User: A methionine near the end of a target helix lies among several hydrophobic side chains of a 68-residue minibinder. The target is a phage tail protein from Limosilactobacillus.

Target: MQIYIKQLKRKFNVPTSHKNMRRVLVMQKFFASMNNIEGKTAEQIFDLQIKAMDEADKFLKVVLNLKDKEIDRLDSEVNEEGKDATVDVVDYVCQRLMGQTDKQIAEEKKRVRENPKK

Starting binder: MYTMTLNKEQYKEFLDMVREELRDLKAGGLESEEAREDYNGYRVLYKQKAERMQELYGGAEEYFKDLQ

Computed backbone of the complex, before any changes:
Amino acid sequence: MQIYIKQLKRKFNVPTSHKNMRRVLVMQKFFASMNNIEGKTAEQIFDLQIKAMDEADKFLKVVLNLKDKEIDRLDSEVNEEGKDATVDVVDYVCQRLMGQTDKQIAEEKKRVRENPKK
Amino acid sequence: MYTMTLNKEQYKEFLDMVREELRDLKAGGLESEEAREDYNGYRVLYKQKAERMQELYGGAEEYFKDLQ
């Protein structure tokens, strides 16, 4: 599928392959673990955050064929919520590979912004 | 907080894929620390998405049976 990544100002041809779907599952696993920190020590949470960022960088490198300098640029950028742009790009690519359209993603972001929940 | 906007059919497809991964890891015996960590991470993901599907659309009962 062809997707536009606004943070990179580029279009990418991302195959909806079995391998890429497995990479989506790996990322969703880490995102789920980061949302389930109950009972974890601060050290465990920190280690999880580092591992999740490493996996996000690997995901972009393999799935989008980004070079190290492009990854470094994303890692140094801050989104509107004050977080790394890398996570936003990974989340967007995962949603598109799972079949969400740009319209659906935009409507959900609007819904969350207007009615935020934890 | 990472959110994913899926319809009911997309949730079923996603949960079926996670269930297959859980079954594959368990069939491998969970003998390494890495395999056990992977298994636990996928169980957390599976539970979260099954609960979200039930909240939004219902019909997630089969997935809760696999969590027991």

How do they fit together?

Advisor: That methionine is the target's Met98, and binder Met4, Leu6 and Phe14 gather around it. Beyond the binder's opening loop, its first two helices lie against a target stretch running from Met21 to Asn36. These structures and every effect on binding, however believable, are computed rather than measured.

User: With the start as the running best, would Val44 to Leu plus Leu45 to Tyr make it bind any differently?

Advisor: Yes, far more weakly, by prediction. In the second helix, binder Val44 rests on target Ala32 and Asn36, and Leu45 on target Gln28, Lys29 and Ala32. The new design has no reliable placement. Larger side chains may crowd the facing helices, though neither substitution is tested alone.

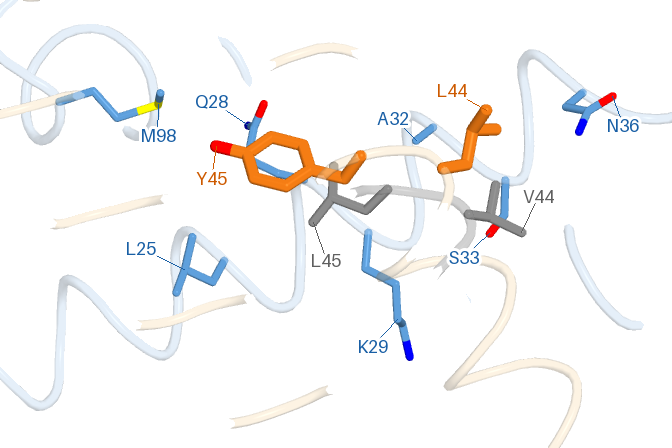
Val44 to Leu and Leu45 to Tyr near target Gln28, Lys29, Ala32 and Asn36, with old side chains gray, new ones orange and target residues blue. These views use one predicted model apiece and draw its polar contacts as dashes; only those that persist from model to model count as bonds in the text.

User: I'm curious whether Thr3 to Leu with Tyr42 to Ile holds the target more firmly.

Advisor: No, the predicted hold is much weaker. Binder Thr3, in the loop, has no lasting contact, whereas Tyr42 lies across target Leu25 and Lys29. No dependable pose emerges afterward. Losing the ring seems the likelier cause, but this pair cannot establish that.

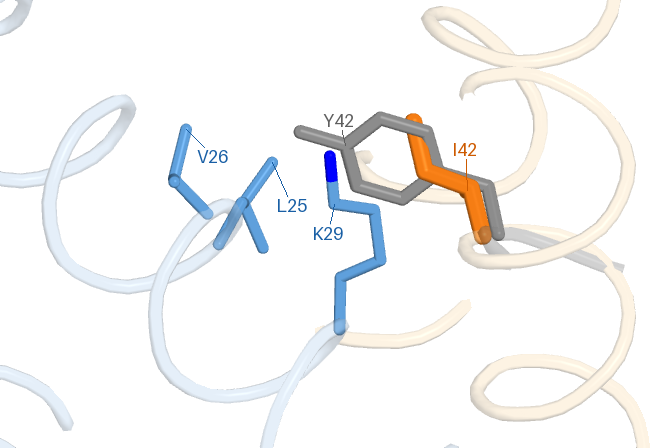
Tyr42 to Ile, overlaid on the earlier pose, beside target Leu25, Val26 and Lys29.

User: Does Gly41 to Asn improve recognition of the target?

Advisor: No, predicted recognition worsens sharply. Binder Gly41, in the second helix, only grazes target Lys29 and Ser33, and with Asn the binder's position becomes uncertain. Glycine has no side chain, which probably lets the helices approach closely.

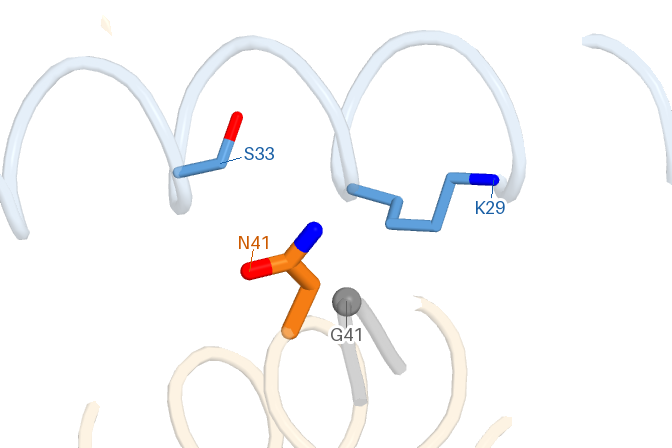
Gly41 to Asn opposite target Lys29 and Ser33.

User: Would Asn7 to Ile with Glu13 to Lys change the binding?

Advisor: Yes, it is predicted to strengthen, and this design becomes the running best. Binder Asn7 merely brushes target Gln100, while Ile7 makes a backbone hydrogen bond to it and nestles against target Gln100, Gln104 and Glu108. In the first helix, Glu13 has no stable partner, but Lys13 reaches target Met98. Both new side chains offer hydrocarbon surface to bury, so either may contribute. Elsewhere, binder Tyr57 gains a hydrogen bond to target Glu108.

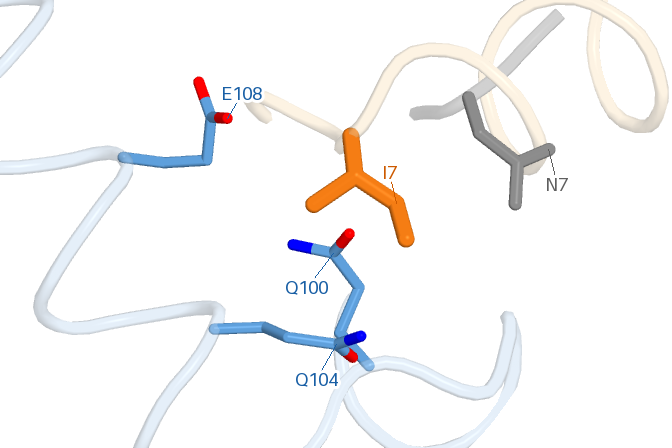
Asn7 to Ile beside target Gln100, Gln104 and Glu108.

User: Is the target bound more firmly after Tyr42 to Leu and Arg52 to Gln?

Advisor: No, less firmly, in the prediction. Binder Leu42 still meets target Leu25 and Lys29, perhaps covering them less fully than a ring. Farther along that helix, Gln52 gives up the faint contact of Arg52 with target Val112 and Lys117. Either loss could matter.

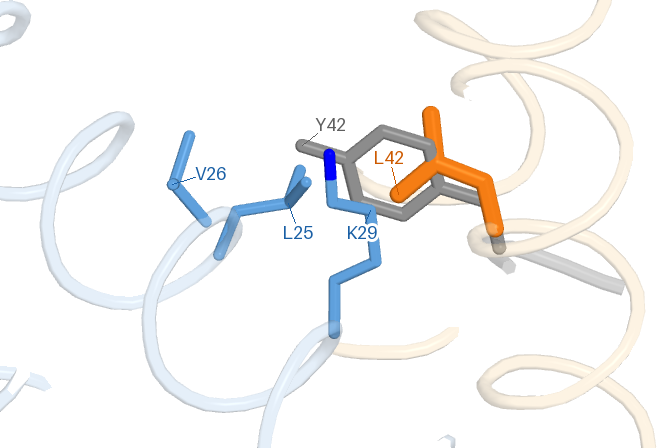
Tyr42 to Leu facing target Leu25, Val26 and Lys29.

User: Does Leu6 to Arg give better recognition?

Advisor: No, computed recognition worsens. Binder Leu6 sits against target Met98 and Gln100, whereas Arg6 keeps no regular contact. The binder shifts, and its Met4 leaves target Gln28, Cys94 and Gln95. A charged group probably suits the greasy methionine surface poorly.

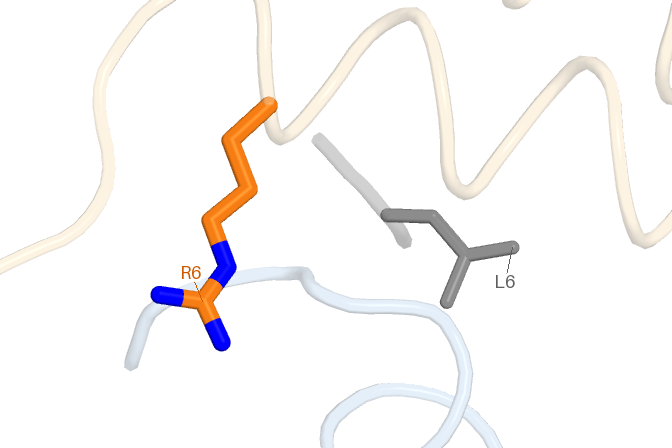
Leu6 to Arg, with the old binder overlaid on the new pose.

User: Would Tyr42 to Ile on its own bind any differently from the running best?

Advisor: Yes, it is expected to bind far more weakly. The ring's contacts with target Leu25 and Lys29 give way to an unsettled pose. Since the design with Leu keeps those contacts, shape may matter here: Ile branches right beside the backbone and may fit this helical position badly.

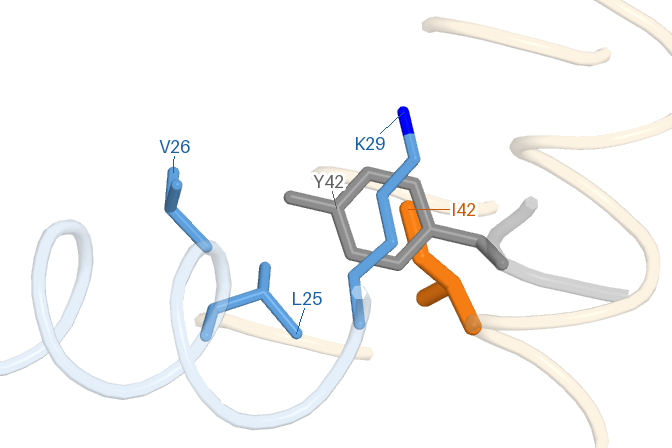
Tyr42 to Ile near target Leu25, Val26 and Lys29.

User: I wonder whether Met4 to Gln with Leu45 to Met tightens the hold.

Advisor: No, the modelled hold loosens greatly, with no trustworthy pose. Beforehand, binder Met4 lies among target Gln28, Cys94, Gln95 and Met98, and Leu45 against target Gln28, Lys29 and Ala32. Gln adds polarity at one site and Met adds flexibility at the other, and their effects cannot be separated.

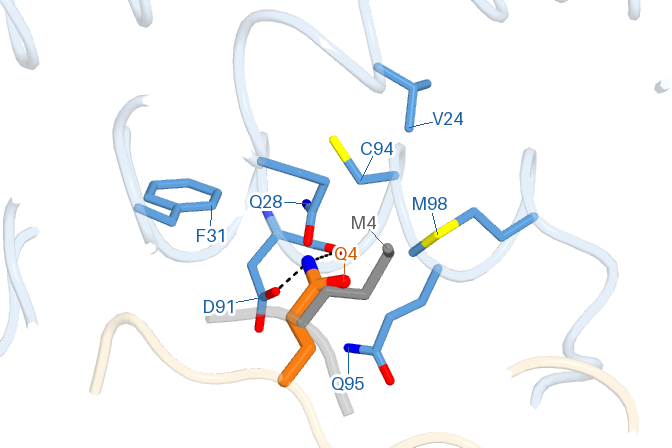
Met4 to Gln among target Gln28, Cys94, Gln95 and Met98.

User: Do Met1 to Ser and Gln48 to Asn improve recognition?

Advisor: No, recognition is predicted to decline. Binder Met1 touches target Met34, and Gln48, in the second helix, hydrogen-bonds to the backbone of target Ala32. Neither replacement maintains a contact, and the pose moves. Both may simply be too short.

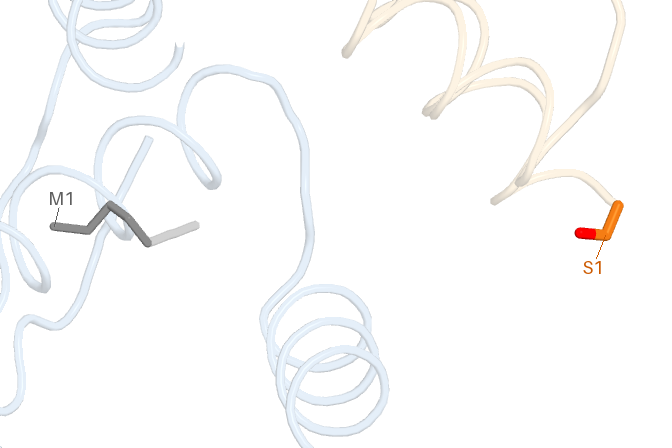
Met1 to Ser, with the old binder superimposed on the new pose.

User: Would Thr5 to Lys plus Glu21 to Trp alter binding?

Advisor: Yes, predicted binding is much weaker. Binder Thr5 makes a backbone hydrogen bond to target Gln95 and touches Glu108, while binder Glu21, in the first helix, forms a salt bridge with target Arg22. The new design cannot be placed with confidence. Trp cannot supply that charge pairing, a plausible cost, though Lys5 may also hurt.

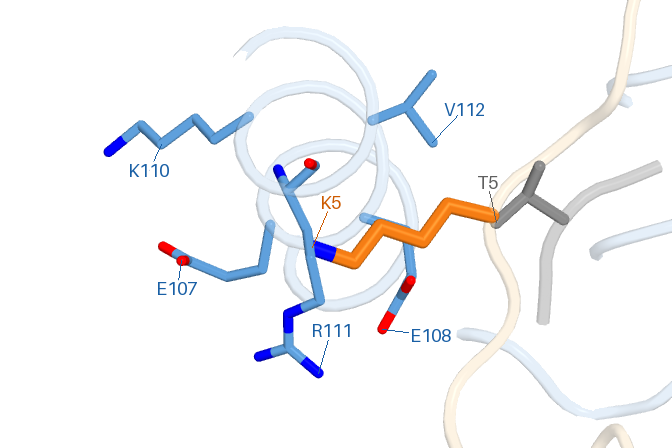
Thr5 to Lys, overlaid on the earlier pose, near target Glu108, Arg111 and Val112.

User: Do Leu6 to Phe and Leu45 to Val leave the target more firmly bound?

Advisor: No, far less firmly, as modelled. Binder Leu6 covers target Met98 and Gln100, and Leu45 covers target Gln28, Lys29 and Ala32, but no clear arrangement survives their replacement. Phe may be too bulky, or Val too short and too poor a helix former.

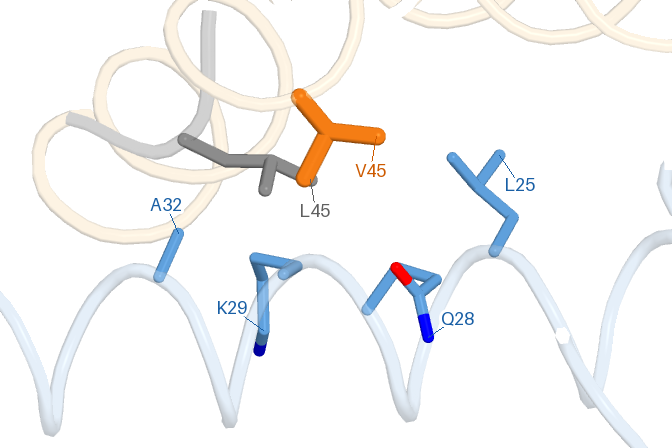
Leu45 to Val opposite target Gln28, Lys29 and Ala32.

User: Does Lys13 to Arg with Glu33 to Pro help the binder recognize the target?

Advisor: No, computed recognition falls. Arg13 lacks the contact Lys13 makes with target Met98, the pose shifts, and binder Ile7 loses target Gln100. Binder position 33 has no persistent contact either way, although proline could affect the second helix. The contacts do not reveal which substitution drives the shift.

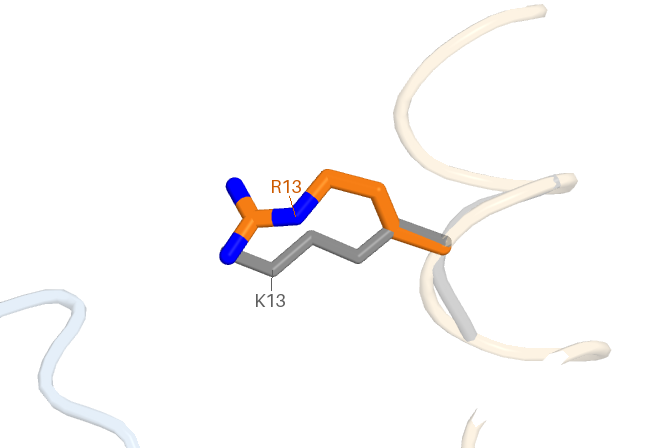
Lys13 to Arg, with the old binder placed on the new pose.

User: Would Ile7 to Thr make a difference to binding?

Advisor: Yes, it is predicted to weaken. Thr7 loses the backbone hydrogen bond to target Gln100 and the packing against Gln100, Gln104 and Glu108. Binder Thr5 and Lys13 lose contacts too. This single substitution suggests that the larger, nonpolar Ile helps seat the whole loop.

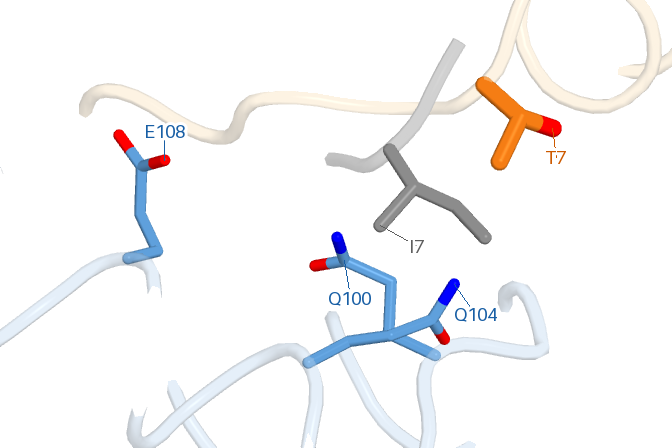
Ile7 to Thr beside target Gln100, Gln104 and Glu108.

User: I'm curious whether Thr5 to Ile with Tyr42 to Phe gives a firmer hold.

Advisor: Yes, the predicted hold is firmer, making this the running best. Binder Ile5 keeps the backbone hydrogen bond to target Gln95, adds one to Gln100, and leans on Val112 where Thr5 meets Glu108. Binder Phe42 retains target Leu25 and Lys29 and adds Val26. Each substitution sheds a hydroxyl and reaches a valine, so better hydrophobic packing is plausible, though neither earns the credit alone.

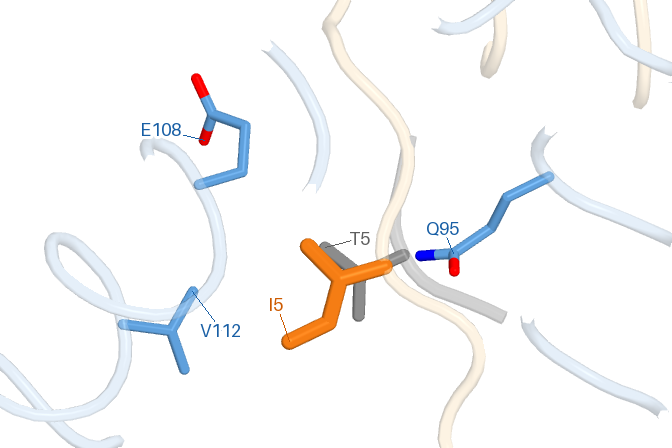
Thr5 to Ile near target Gln95, Glu108 and Val112.

User: Do Tyr2 to Trp and Tyr57 to Phe bring better recognition?

Advisor: No, modelled recognition is poorer. Like Tyr2, binder Trp2 contacts target Phe31, Met34 and Val87 and makes a backbone hydrogen bond to Asn35. In the second helix, Phe57 touches target Arg111 but lacks the hydroxyl that bonds to target Glu108. That lost bond is a reasonable suspect, though unproven.

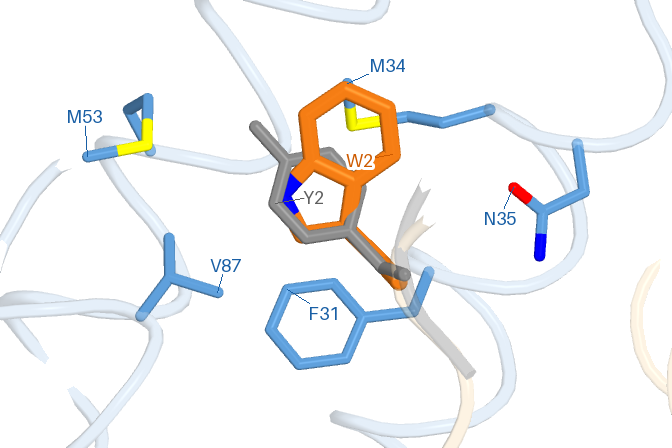
Tyr2 to Trp among target Phe31, Met34, Asn35 and Val87.

User: Would Phe14 to Trp with Glu21 to Lys bind any differently?

Advisor: Yes, far more weakly, in a different predicted pose. Binder Phe14 spans target Leu25, Gln28 and Met98, whereas Trp14 ends up at target Asn35 and Ile37. Binder Lys21 loses the salt bridge to target Arg22. An oversized ring, repulsion between positive charges, or both could displace the first helix.

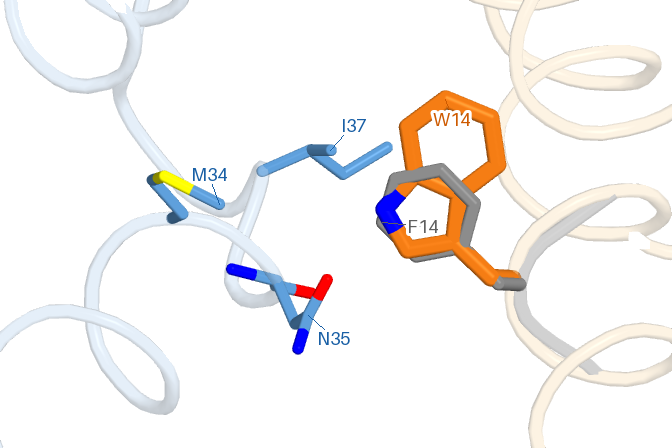
Phe14 to Trp, with the old binder overlaid on the new pose, near target Met34, Asn35 and Ile37.

User: Is the target held more firmly with Met4 to Thr and Gln10 to Met?

Advisor: No, about as firmly, by prediction, so the running best stays. Binder Thr4 trades packing against target Gln28, Cys94 and Gln95 for a hydrogen bond to Arg111. In the first helix, Met10 rests on target Met98 and Gln100 without Gln10's bond to the Met98 backbone. The pose shifts, and new loop contacts with target Gln104 and Glu107 may offset the losses.

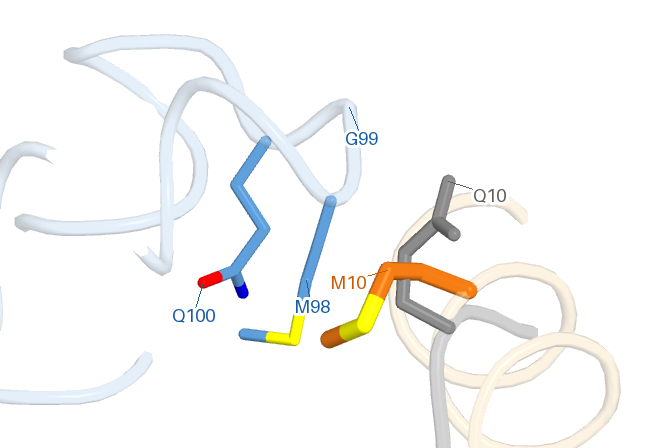
Gln10 to Met beside target Met98, Gly99 and Gln100.

User: Do Met4 to Leu and Ile5 to His improve recognition?

Advisor: No, predicted recognition is essentially unaffected, and neither is kept. Binder Leu4 still meets target Gln28 and Cys94, though not Gln95. Binder His5 preserves the backbone bonds to target Gln95 and Gln100 and touches Glu108 as well as Val112. Backbone bonds need no particular side chain, which may explain the tolerance.

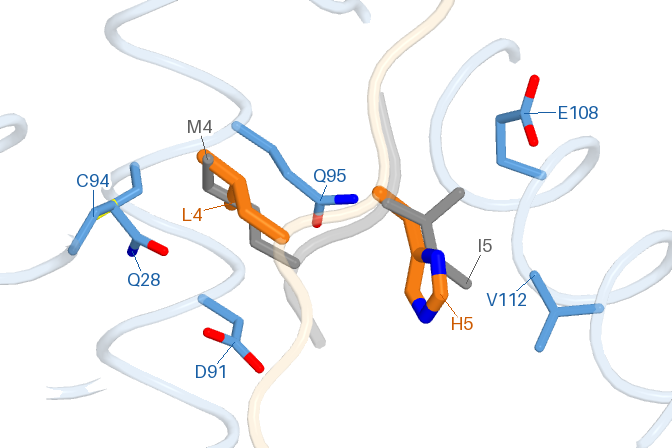
Met4 to Leu and Ile5 to His near target Gln28, Cys94, Gln95, Glu108 and Val112.

User: Would Gln10 to Asn change how the target is bound?

Advisor: Yes, it is predicted to be bound more strongly, and this becomes the running best. Binder Gln10 hydrogen-bonds to the backbone of target Met98 and simply rests against Gln100, while Asn10 hydrogen-bonds to both. Being one carbon shorter apparently positions the amide better against this target loop.

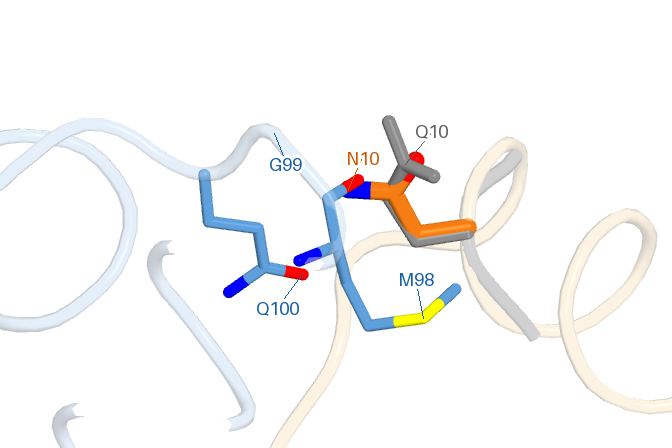
Gln10 to Asn beside target Met98, Gly99 and Gln100.

User: Which design is best overall?

Advisor: The one carrying Thr5 to Ile, Asn7 to Ile, Gln10 to Asn, Glu13 to Lys and Tyr42 to Phe. It is predicted to bind far better than the start, with a confidently modelled interface.

Its sequence: MYTMILIKENYKKFLDMVREELRDLKAGGLESEEAREDYNGFRVLYKQKAERMQELYGGAEEYFKDLQ

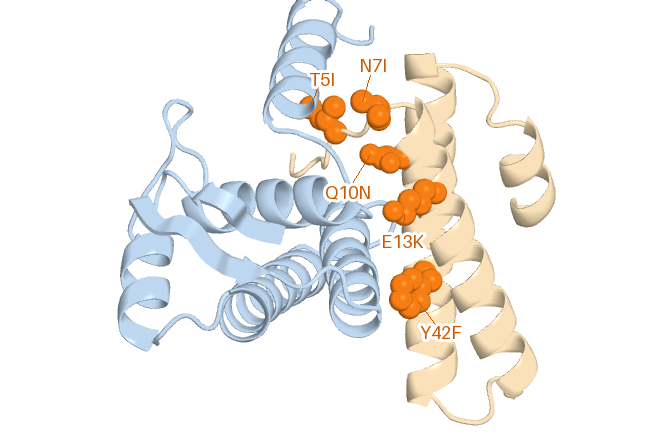
The whole final complex, with the target pale blue, the binder pale orange and side chains that differ from the start as orange spheres.

User: What does this target want from a binder?

Advisor: The predictions favor hydrophobic cover over target Met98 and the helix face from Leu25 to Ala32, supplied by binder Leu6, Phe14, Met17, Leu45 and an aromatic ring at 42. They also favor a loop attached through backbone bonds to target Gln95 and Gln100, with Ile at binder position 7 and some latitude at 4 and 5. Around this sit polar binder residues: a short amide at 10, Glu21 and Asp38 opposite target Arg22 and Lys29, and hydrogen-bond donors at 48 and 57.

Single substitutions in the binder argue against Asn in place of Gly41, Ile at 42, Arg at 6 and Thr at 7. Every design replacing binder Leu45 or Glu21 also fares far worse, so the predictions favor keeping both, although each is only ever changed alongside another residue.